# Mutational analysis of a minibinder against a Bacillales OB-fold protein

The target is a Zn-ribbon domain-containing OB-fold protein from Bacillales.

Target sequence: MEALKILPTPTIETQIFWDACQQEKLLVQQCKECEHVQFYPRLMCTNCSSREVGWIESSGFAKVVTYTIVHRPILPAYQKEAPYILAVVQLEEGPTMMTNIVNCNHDSIKCGLQVKVLFQDWEKGFLVPVFEPI

Starting binder sequence: GLWREGDYFYLDVDGEELYVSNKENVNYLKDKEARKELAEMLANAVYPHEYMGYYDEELVEEILKALEKLQ

Computed backbone of the complex, before any changes:
């Protein structure tokens, strides 16, 4: 039995983010009260708890903070893509996000590697942000 | 459980085995913040989460404790 990749399920918090991804735009949030920039969408600022949180477009440039190479994932849908790089990157705007690094020689991955966003069709045209070396 | 052989990590969760590697893992084991990020990455590799930074906190804590024992 061939398993399909699990697609994100947009929520009230994340719908705007995922809609923008379908237009190949990576959004982050910025608090209107304290100017904190956060990646993971929330209904309020994670720094000061203000509900006055806006959306801004990220440049999509980032650097690798940490990574691991997954040689044998548990879920069948991900086994056909193994080995793959799972990473935390720090966006130019400040916040970090977990993502995949693609188009990268696995011997070349390292902390500090400069990367940029691209949008990958995971299933049936649903675009998901991943990163590749500059 | 979790164990290490060189640059490779093996994680057994409920009879399912995850197999990963990172050549820089020694630094992560020494740095508490990096260790937390590694634990979150390993938890995501076990069960990819769709909720944007919402991790299985119980699994993350279990992995974190196991990483601390590998030092």
């Amino acid at each position: 039995m061939e398993a399909l990749k699990i697609l994100p399920t947009p929520t009230i918090e994340t719908q705007i983010f995922w809609d923008a991804c379908q237009q190949e735009k990576l959004l982050v949030q910025q608090c209107k009260e304290c100017e904190h920039v956060q990646f993971y969408p929330r209904l309020m600022c994670t720094n000061c708890s203000s509900r006055e949180v806006g959306w801004i477009e990220s440049s999509g440039f980032a650097k690798v903070v940490t990574y691991t190479i997954v040689h044998r994932p548990i879920l069948p849908a991900y086994q056909k893509e193994a080995p793959y790089i799972l990473a935390v990157v720090q966006l130019e705007e400040g916040p970090t996000m977990m993502t995949n690094i693609v188009n990268c020689n696995h011997d070349s991955i390292k902390c500090g590697l400069q990367v940029k966003v691209l949008f990958q069709d995971w299933e049936k045209g649903f675009l998901v942000p991943v990163f590749e070396p500059i | 459980g979790l164990w290490r052989e060189g640059d490779y990590f093996y994680l057994d969760v409920d009879g399912e085995e995850l197999y990963v590697s990172n050549k820089e893992n020694v630094n992560y084991l020494k740095d508490k913040e990096a260790r937390k990020e590694l634990a979150e990455m390993l938890a995501n590799a076990v069960y990819p989460h769709e909720y944007m930074g919402y991790y299985d906190e119980e699994l993350v804590e279990e992995i974190l404790k196991a990483l601390e024992k590998l030092q």

All structures and outcomes described here are computational predictions, not laboratory measurements.

## 1. Tyr8Phe

The first mutant removes the hydroxyl from binder Tyr8, a second-strand residue with no stable target contact. The modelled interface improves, and this mutant becomes the template, the design on which subsequent mutations are made. Phe8 also lacks stable contacts, but the binder shifts and its Glu16 forms hydrogen bonds to the backbone of target His71 and Arg72. The benefit is probably indirect.

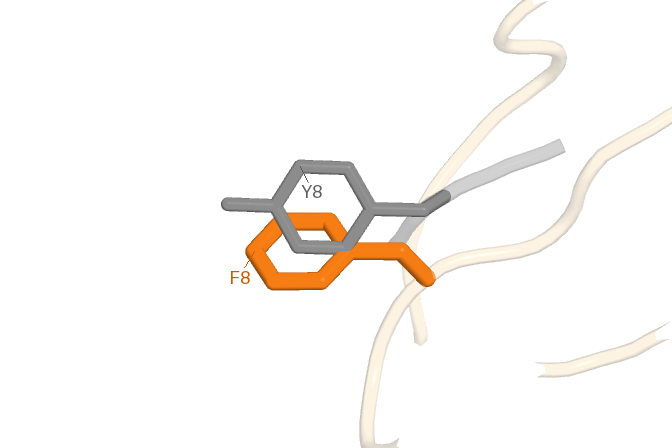
Tyr8Phe, with the old binder overlaid on the new pose and no target residue near enough to draw; close-ups show old side chains in gray, new ones in orange and target residues in blue. In every panel, a dashed line is a polar contact in that particular model; the discussion ignores those that don't recur across predictions.

## 2. Tyr19Lys, Glu24Phe and Asn44Leu

Binder Tyr19, in the third strand, touches target Tyr67 and makes a backbone hydrogen bond to Thr68. Loop residue Glu24 has no lasting contact, while helical Asn44 meets target Leu86 and Met98. The predicted effect is positive, and all three mutations are kept.

The binder shifts again, giving up its Glu16 hydrogen bonds. Lys19 pairs its backbone with target His71 and Arg72, Phe24 rests against Tyr67, and Leu44 against Met98. Strand pairing and added nonpolar contact may both contribute.

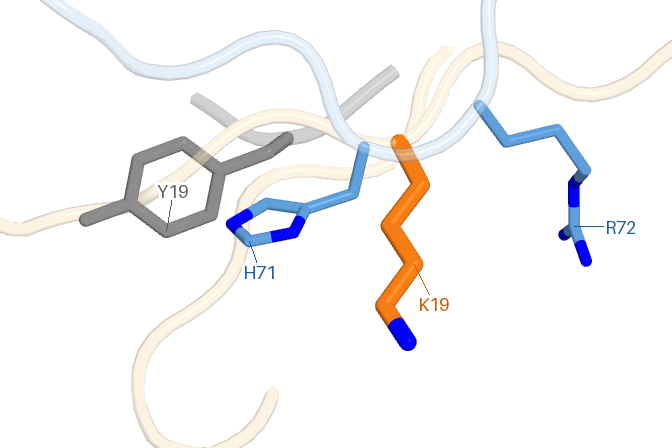
Tyr19Lys beside target His71 and Arg72, with the old binder overlaid on the new pose.

## 3. Glu37Leu, Glu40Ser and Tyr54Glu

On the binder's helix, Glu37 touches target Val88 and Glu40 touches Met98. Loop residue Tyr54 contacts target Thr14 and hydrogen-bonds to Thr11 and Glu13. This mutant is expected to be a stronger binder and becomes the template. Leu37 reaches target Thr66 as well as Val88, Ser40 stays against Met98, and Glu54 only grazes Thr9. Removing two charges from a largely nonpolar patch plausibly outweighs the lost hydrogen bonds.

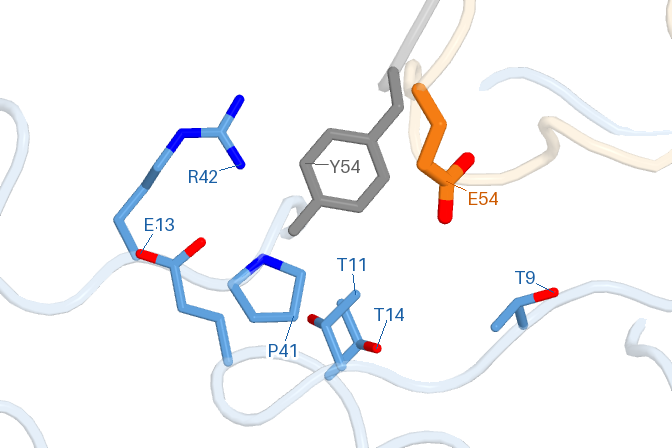
Tyr54Glu near target Thr9, Thr11, Glu13 and Thr14.

## 4. Phe24Ile, Leu37Met and His49Tyr

Binder Phe24 lies against target Tyr67, Leu37 against Thr66 and Val88, and loop residue His49 against Ile6 and Leu7. The modelled interface deteriorates sharply, so the template stands. Ile24 retains target Tyr67 and adds Cys111, but Met37 exchanges Val88 for Val65, and Tyr49 loses Leu7. Binder Tyr51 and Met52 also shed contacts, suggesting a disturbed loop, although no single mutation can be blamed.

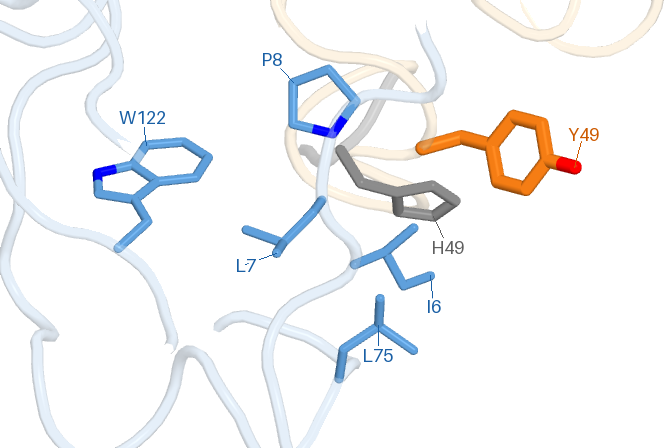
His49Tyr near target Ile6, Leu7 and Pro8.

## 5. Glu16Ile, Pro48Leu and His49Trp

Binder Glu16, in the third strand, touches target Ile74, while loop residues Pro48 and His49 meet Tyr78 and the Ile6–Leu7 pair, respectively. The predicted effect is strongly negative, and the mutant is discarded. It cannot be placed reliably on the target. Losing a rigid proline while enlarging its neighbour could distort the loop.

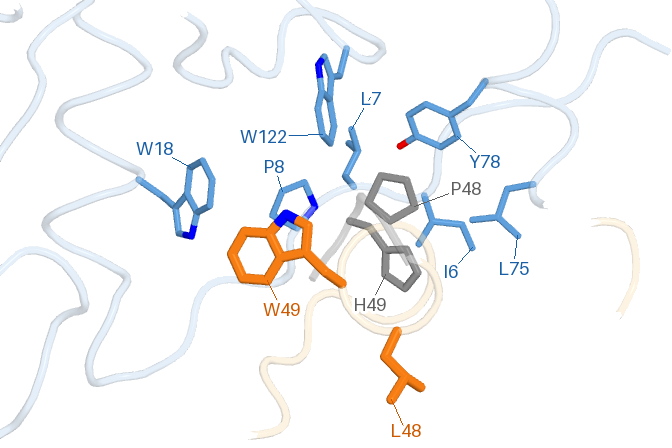
His49Trp and Pro48Leu overlaid on the earlier pose, near target Ile6, Leu7, Leu75 and Tyr78.

## 6. Leu18Asp, Lys19Met and Tyr51Phe

In the binder's third strand, Leu18 touches target Ile74 and Lys19 pairs with His71 and Arg72. Loop residue Tyr51 sits among target Trp18, Met97, Val128 and Pro129, hydrogen-bonding to Thr99 and the Pro129 backbone. A much weaker binder is expected, and the template is unchanged. No trustworthy pose emerges. A charge beside target Ile74 is one possible cause, and the missing tyrosine hydroxyl another.

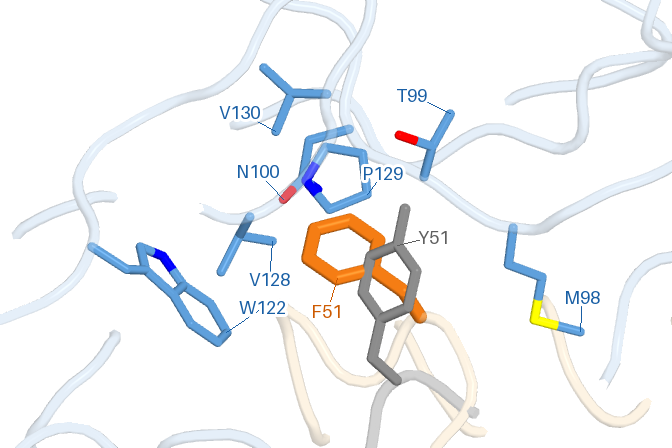
Tyr51Phe near target Thr99, Val128 and Pro129.

## 7. Tyr51Leu

Here binder Tyr51, with its two hydrogen bonds and four nonpolar partners, is replaced alone. The predicted effect is essentially neutral, and tyrosine is retained. Leu51 contacts target Trp18 and Trp122 without either hydrogen bond. Those bonds therefore appear dispensable when a suitable hydrophobic side chain occupies the site.

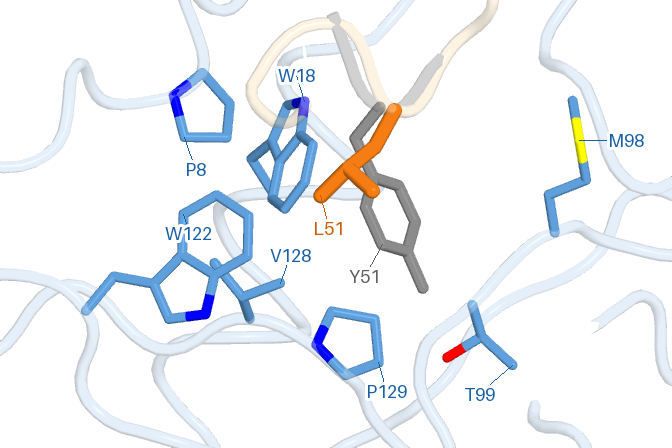
Tyr51Leu near target Trp18, Thr99, Trp122 and Pro129.

## 8. Leu18Glu, Phe24Gly and Met41Val

Binder Leu18 touches target Ile74, and Phe24 touches Tyr67. Helical Met41 reaches across target Thr66 to Thr68, Leu86 to Val88, and Met98. The modelled interface deteriorates severely, and none of the mutations is kept. The binder's position becomes uncertain, perhaps because three hydrophobic contacts are compromised together: one residue gains a charge, one loses its side chain and one is shortened.

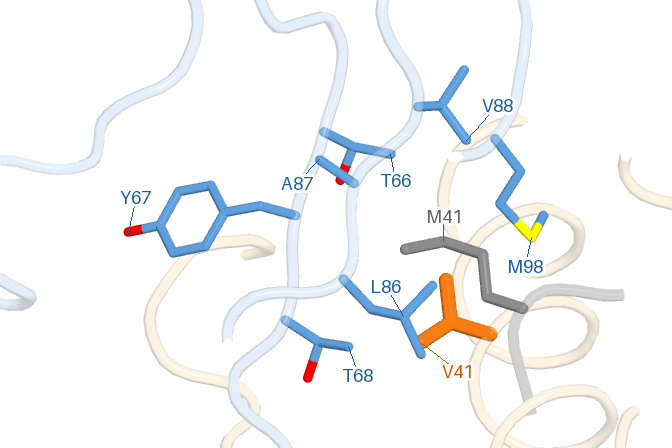
Met41Val near target Thr66, Tyr67, Thr68, Leu86, Val88 and Met98.

## 9. Ser40Ile, Pro48Gly and Glu54Tyr

Binder Ser40 contacts target Met98, Pro48 contacts Tyr78, and Glu54 just brushes Thr9. The predicted effect is markedly negative, leaving the template in place. Ile40 maintains its contact and Tyr54 regains a hydrogen bond to target Glu13, but Gly48 scarcely reaches Leu75 and Tyr78. Binder His49 and Tyr51 each lose a partner, consistent with glycine loosening the loop, though its effect is not isolated.

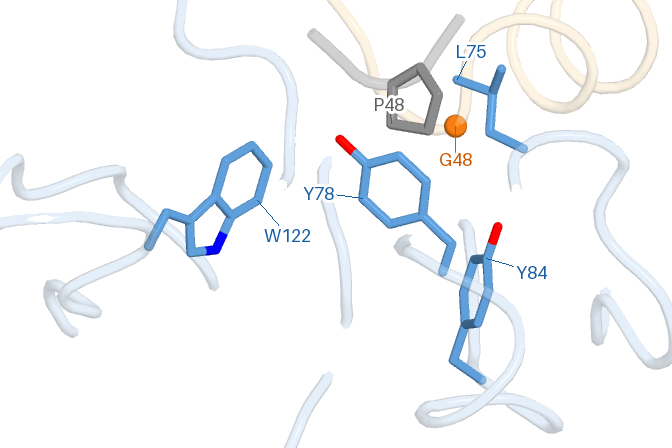
Pro48Gly near target Leu75 and Tyr78.

## 10. Leu18Gln

Binder Leu18, which lies against target Ile74, becomes a polar but uncharged glutamine. This mutant is expected to be a far weaker binder and is set aside. Gln18 still touches Ile74, so the contacts alone do not explain the decline. An amide probably suits this nonpolar environment poorly, which would also fit the unfavourable mutants carrying aspartate or glutamate here.

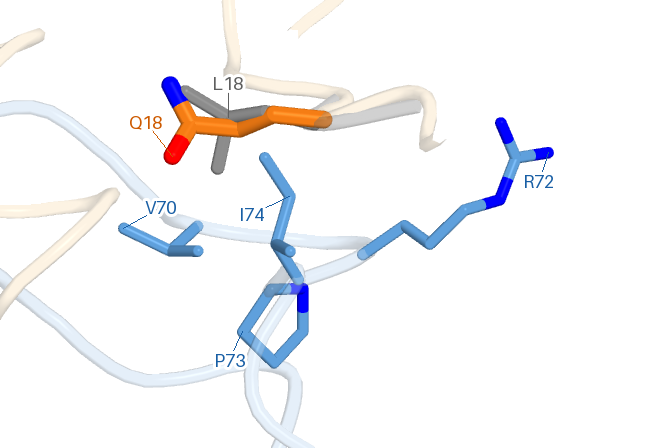
Leu18Gln near target Val70, Pro73 and Ile74.

## 11. Lys23Glu, Leu37Asp and Tyr51Val

Binder loop residue Lys23 has no persistent contact, Leu37 meets target Thr66 and Val88, and Tyr51 fills the site between Trp18 and Pro129. The modelled interface deteriorates, and the template is retained. Glu23 reaches target Tyr67, Thr68 and Ile69, but Asp37 makes only marginal contacts and Val51 keeps just Trp18. Reduced hydrophobic coverage at these last two positions is a plausible explanation.

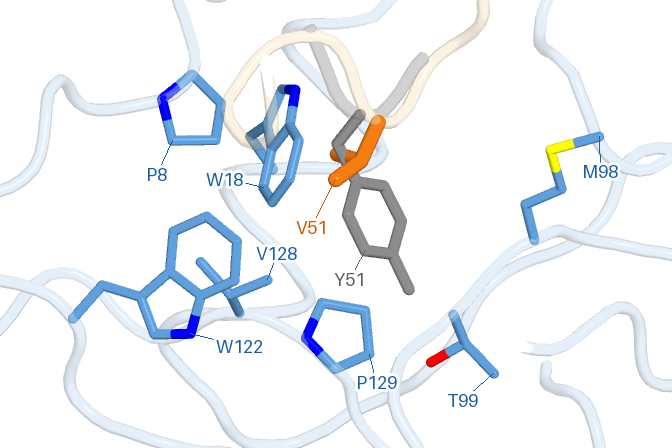
Tyr51Val near target Trp18, Val128 and Pro129.

## 12. Glu17Val

Binder Glu17, in the third strand, forms a salt bridge with target Arg72. With valine, the modelled interface is about as good as before, and the template keeps glutamate. Val17 only skims target Arg72 and Ile74. The salt bridge apparently contributes little, as is common for ion pairs that compete with water.

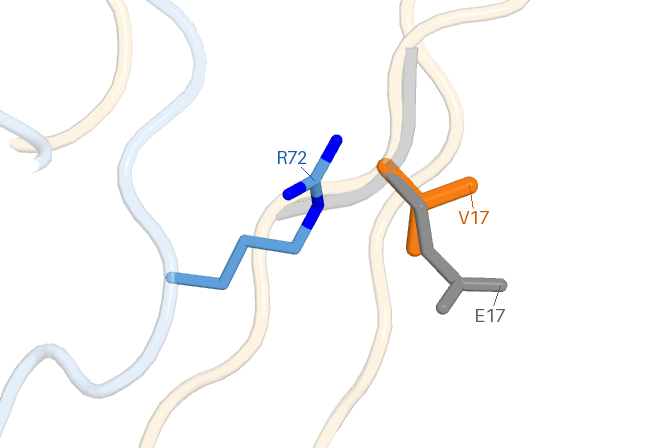
Glu17Val beside target Arg72.

## 13. Phe24Glu

Binder Phe24, resting on target Tyr67, reverts to the starting glutamate. A weaker binder is predicted, so phenylalanine stays. Glu24 touches target Tyr67 and Lys110 and hydrogen-bonds to the Cys111 backbone, while binder Leu37 loses Val88. The new polar interactions seem not to compensate for an aromatic ring against the tyrosine.

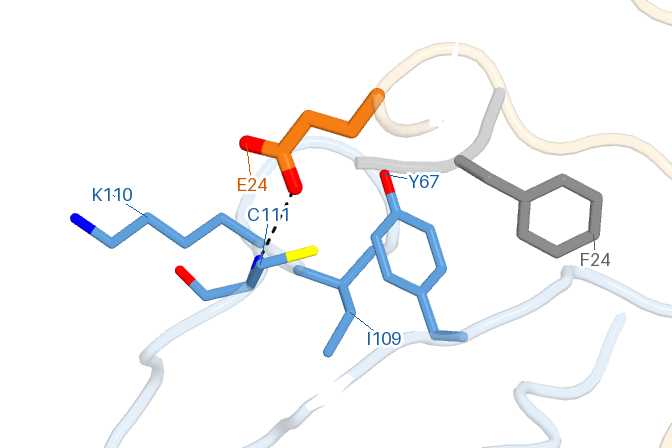
Phe24Glu near target Tyr67, Lys110 and Cys111, with the old binder overlaid on the new pose.

## 14. Phe8Asn, Lys19Arg and Tyr51Lys

In the template, binder Phe8 touches target His71, Lys19 lies along His71 and Arg72, and Tyr51 contacts Trp18 and its nonpolar neighbours. The predicted effect is strongly negative, and the mutations are dropped. Asn8 hardly reaches His71, while Arg19 preserves the backbone pairing. Lys51 touches target Trp122 and hydrogen-bonds to Asn100, but loses all the tyrosine's partners. Placing a charge in this hydrophobic site may account for part of the decline.

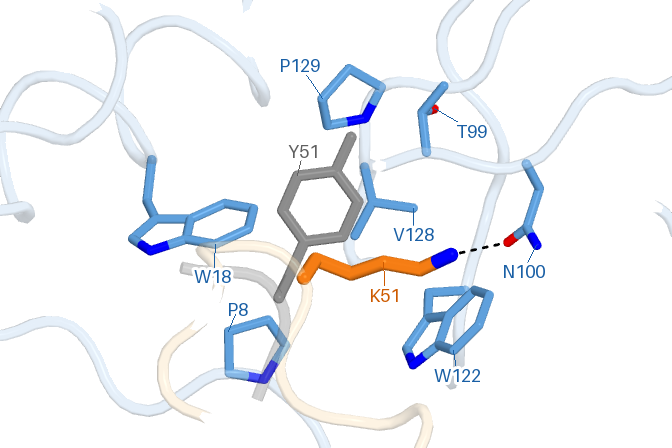
Tyr51Lys near target Trp18, Asn100 and Trp122.

## 15. Val13Thr

Binder Val13, in the second strand, touches target Ile74; threonine replaces one of its methyl groups with a hydroxyl. The modelled interface deteriorates, and valine is kept. Thr13 makes only faint contact with Ile74. Since the two residues are similar in shape, polarity is the likely cause.

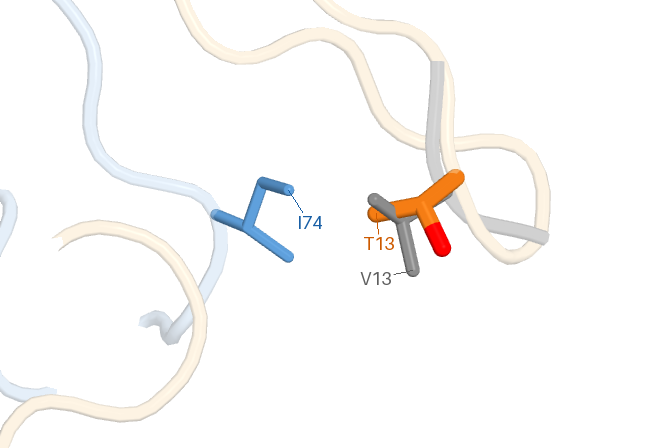
Val13Thr beside target Ile74.

## 16. Lys19Asp

This mutation reverses the charge of binder Lys19, which contacts target His71 and Arg72 and pairs with their backbone. The mutant is expected to bind much more weakly and is not adopted. Asp19 keeps the pairing and even gains a salt bridge to Arg72, but no longer lies against His71. Lysine's long aliphatic stem and greater compatibility with a strand may matter more than complementary charge.

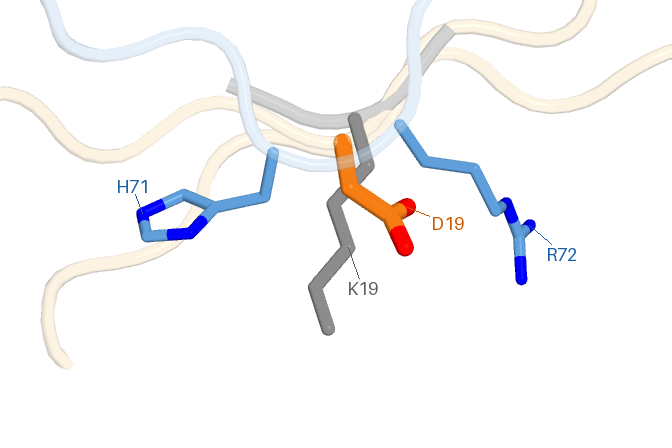
Lys19Asp beside target His71 and Arg72.

## 17. Phe8Tyr, Tyr28Trp and Leu38Phe

Binder Phe8 touches target His71, whereas loop residue Tyr28 and helical Leu38 have no stable target partners. The modelled interface improves, and this mutant becomes the template. Tyr8 retains His71, Trp28 remains without steady contact, and Phe38 grazes target Thr68. Binder Ser21 gains a hydrogen bond to His71, but so it does in several unfavourable mutants. The contacts thus offer no clear explanation, though the larger side chains might stabilize the binder's own fold.

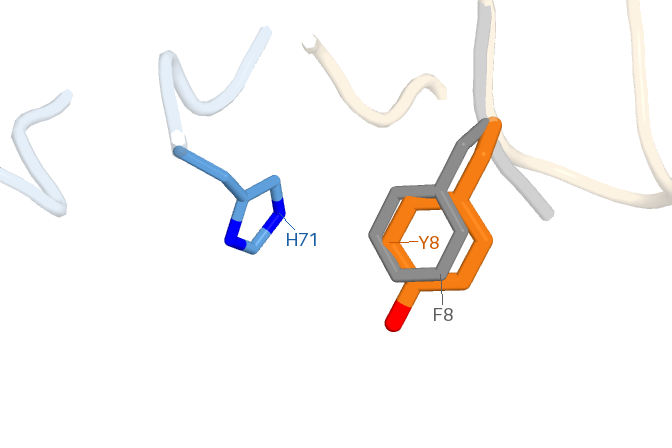
Phe8Tyr beside target His71.

## 18. Ser40Glu

Binder Ser40, on the helix against target Met98, returns to its starting glutamate. The predicted effect is negative, and serine is retained. Glu40 makes little contact with Met98, suggesting that a long, charged side chain is poorly accommodated beside the methionine.

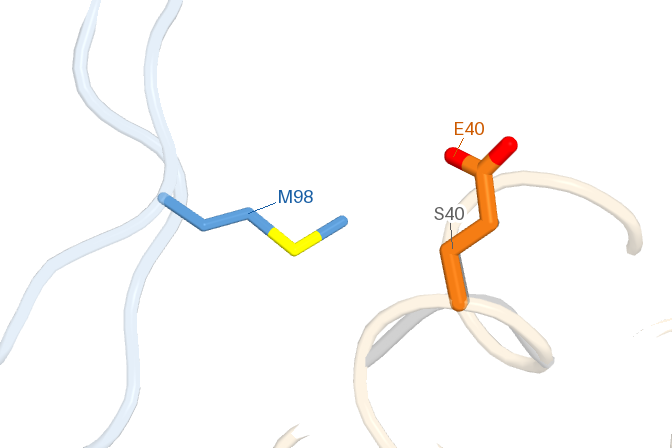
Ser40Glu beside target Met98.

## What the predictions favor

The best design is mutant 17, whose interface is confidently modelled and predicted to be far better than the starting one. It carries Tyr19Lys, Glu24Phe, Tyr28Trp, Glu37Leu, Leu38Phe, Glu40Ser, Asn44Leu and Tyr54Glu, with position 8 restored to tyrosine.

Final binder sequence: GLWREGDYFYLDVDGEELKVSNKFNVNWLKDKEARKLFASMLALAVYPHEYMGEYDEELVEEILKALEKLQ

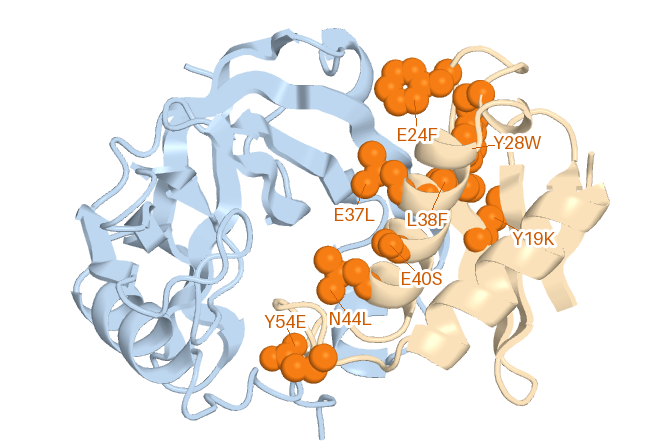
The final complex, with the target in pale blue, the binder in pale orange and side chains that differ from the start as orange spheres.

Along target Thr68 to Ile74, the predictions favor backbone pairing through binder residues 19 and 21, with lysine preferred to aspartate at 19. Target Ile74 calls for nonpolar neighbours, particularly binder Leu18 and Val13. An aromatic residue at binder position 8, whether tyrosine or phenylalanine, covers target His71.

On the target surface formed by Thr66, Tyr67, Leu86, Val88 and Met98, the favored arrangement centres on binder Met41, flanked by hydrophobic Leu37, Leu44 and Phe24 and a small, neutral Ser40. In the binder's following loop, Pro48 meets target Leu75 and Tyr78, His49 meets Ile6 and Leu7, and Met52 lies among Phe17, Trp18, Phe39 and Tyr40. Position 51 accepts tyrosine or leucine against target Trp18. The evidence for positions 37, 41, 44, 48 and 49 comes only from combined mutations, and Met52 is never varied.

The predictions argue against polar residues at binder positions 13 and 18, and against acidic residues at 19, 24 and 40. Against this target, an added salt bridge or hydrogen bond does not appear to justify giving up a well-fitted nonpolar contact.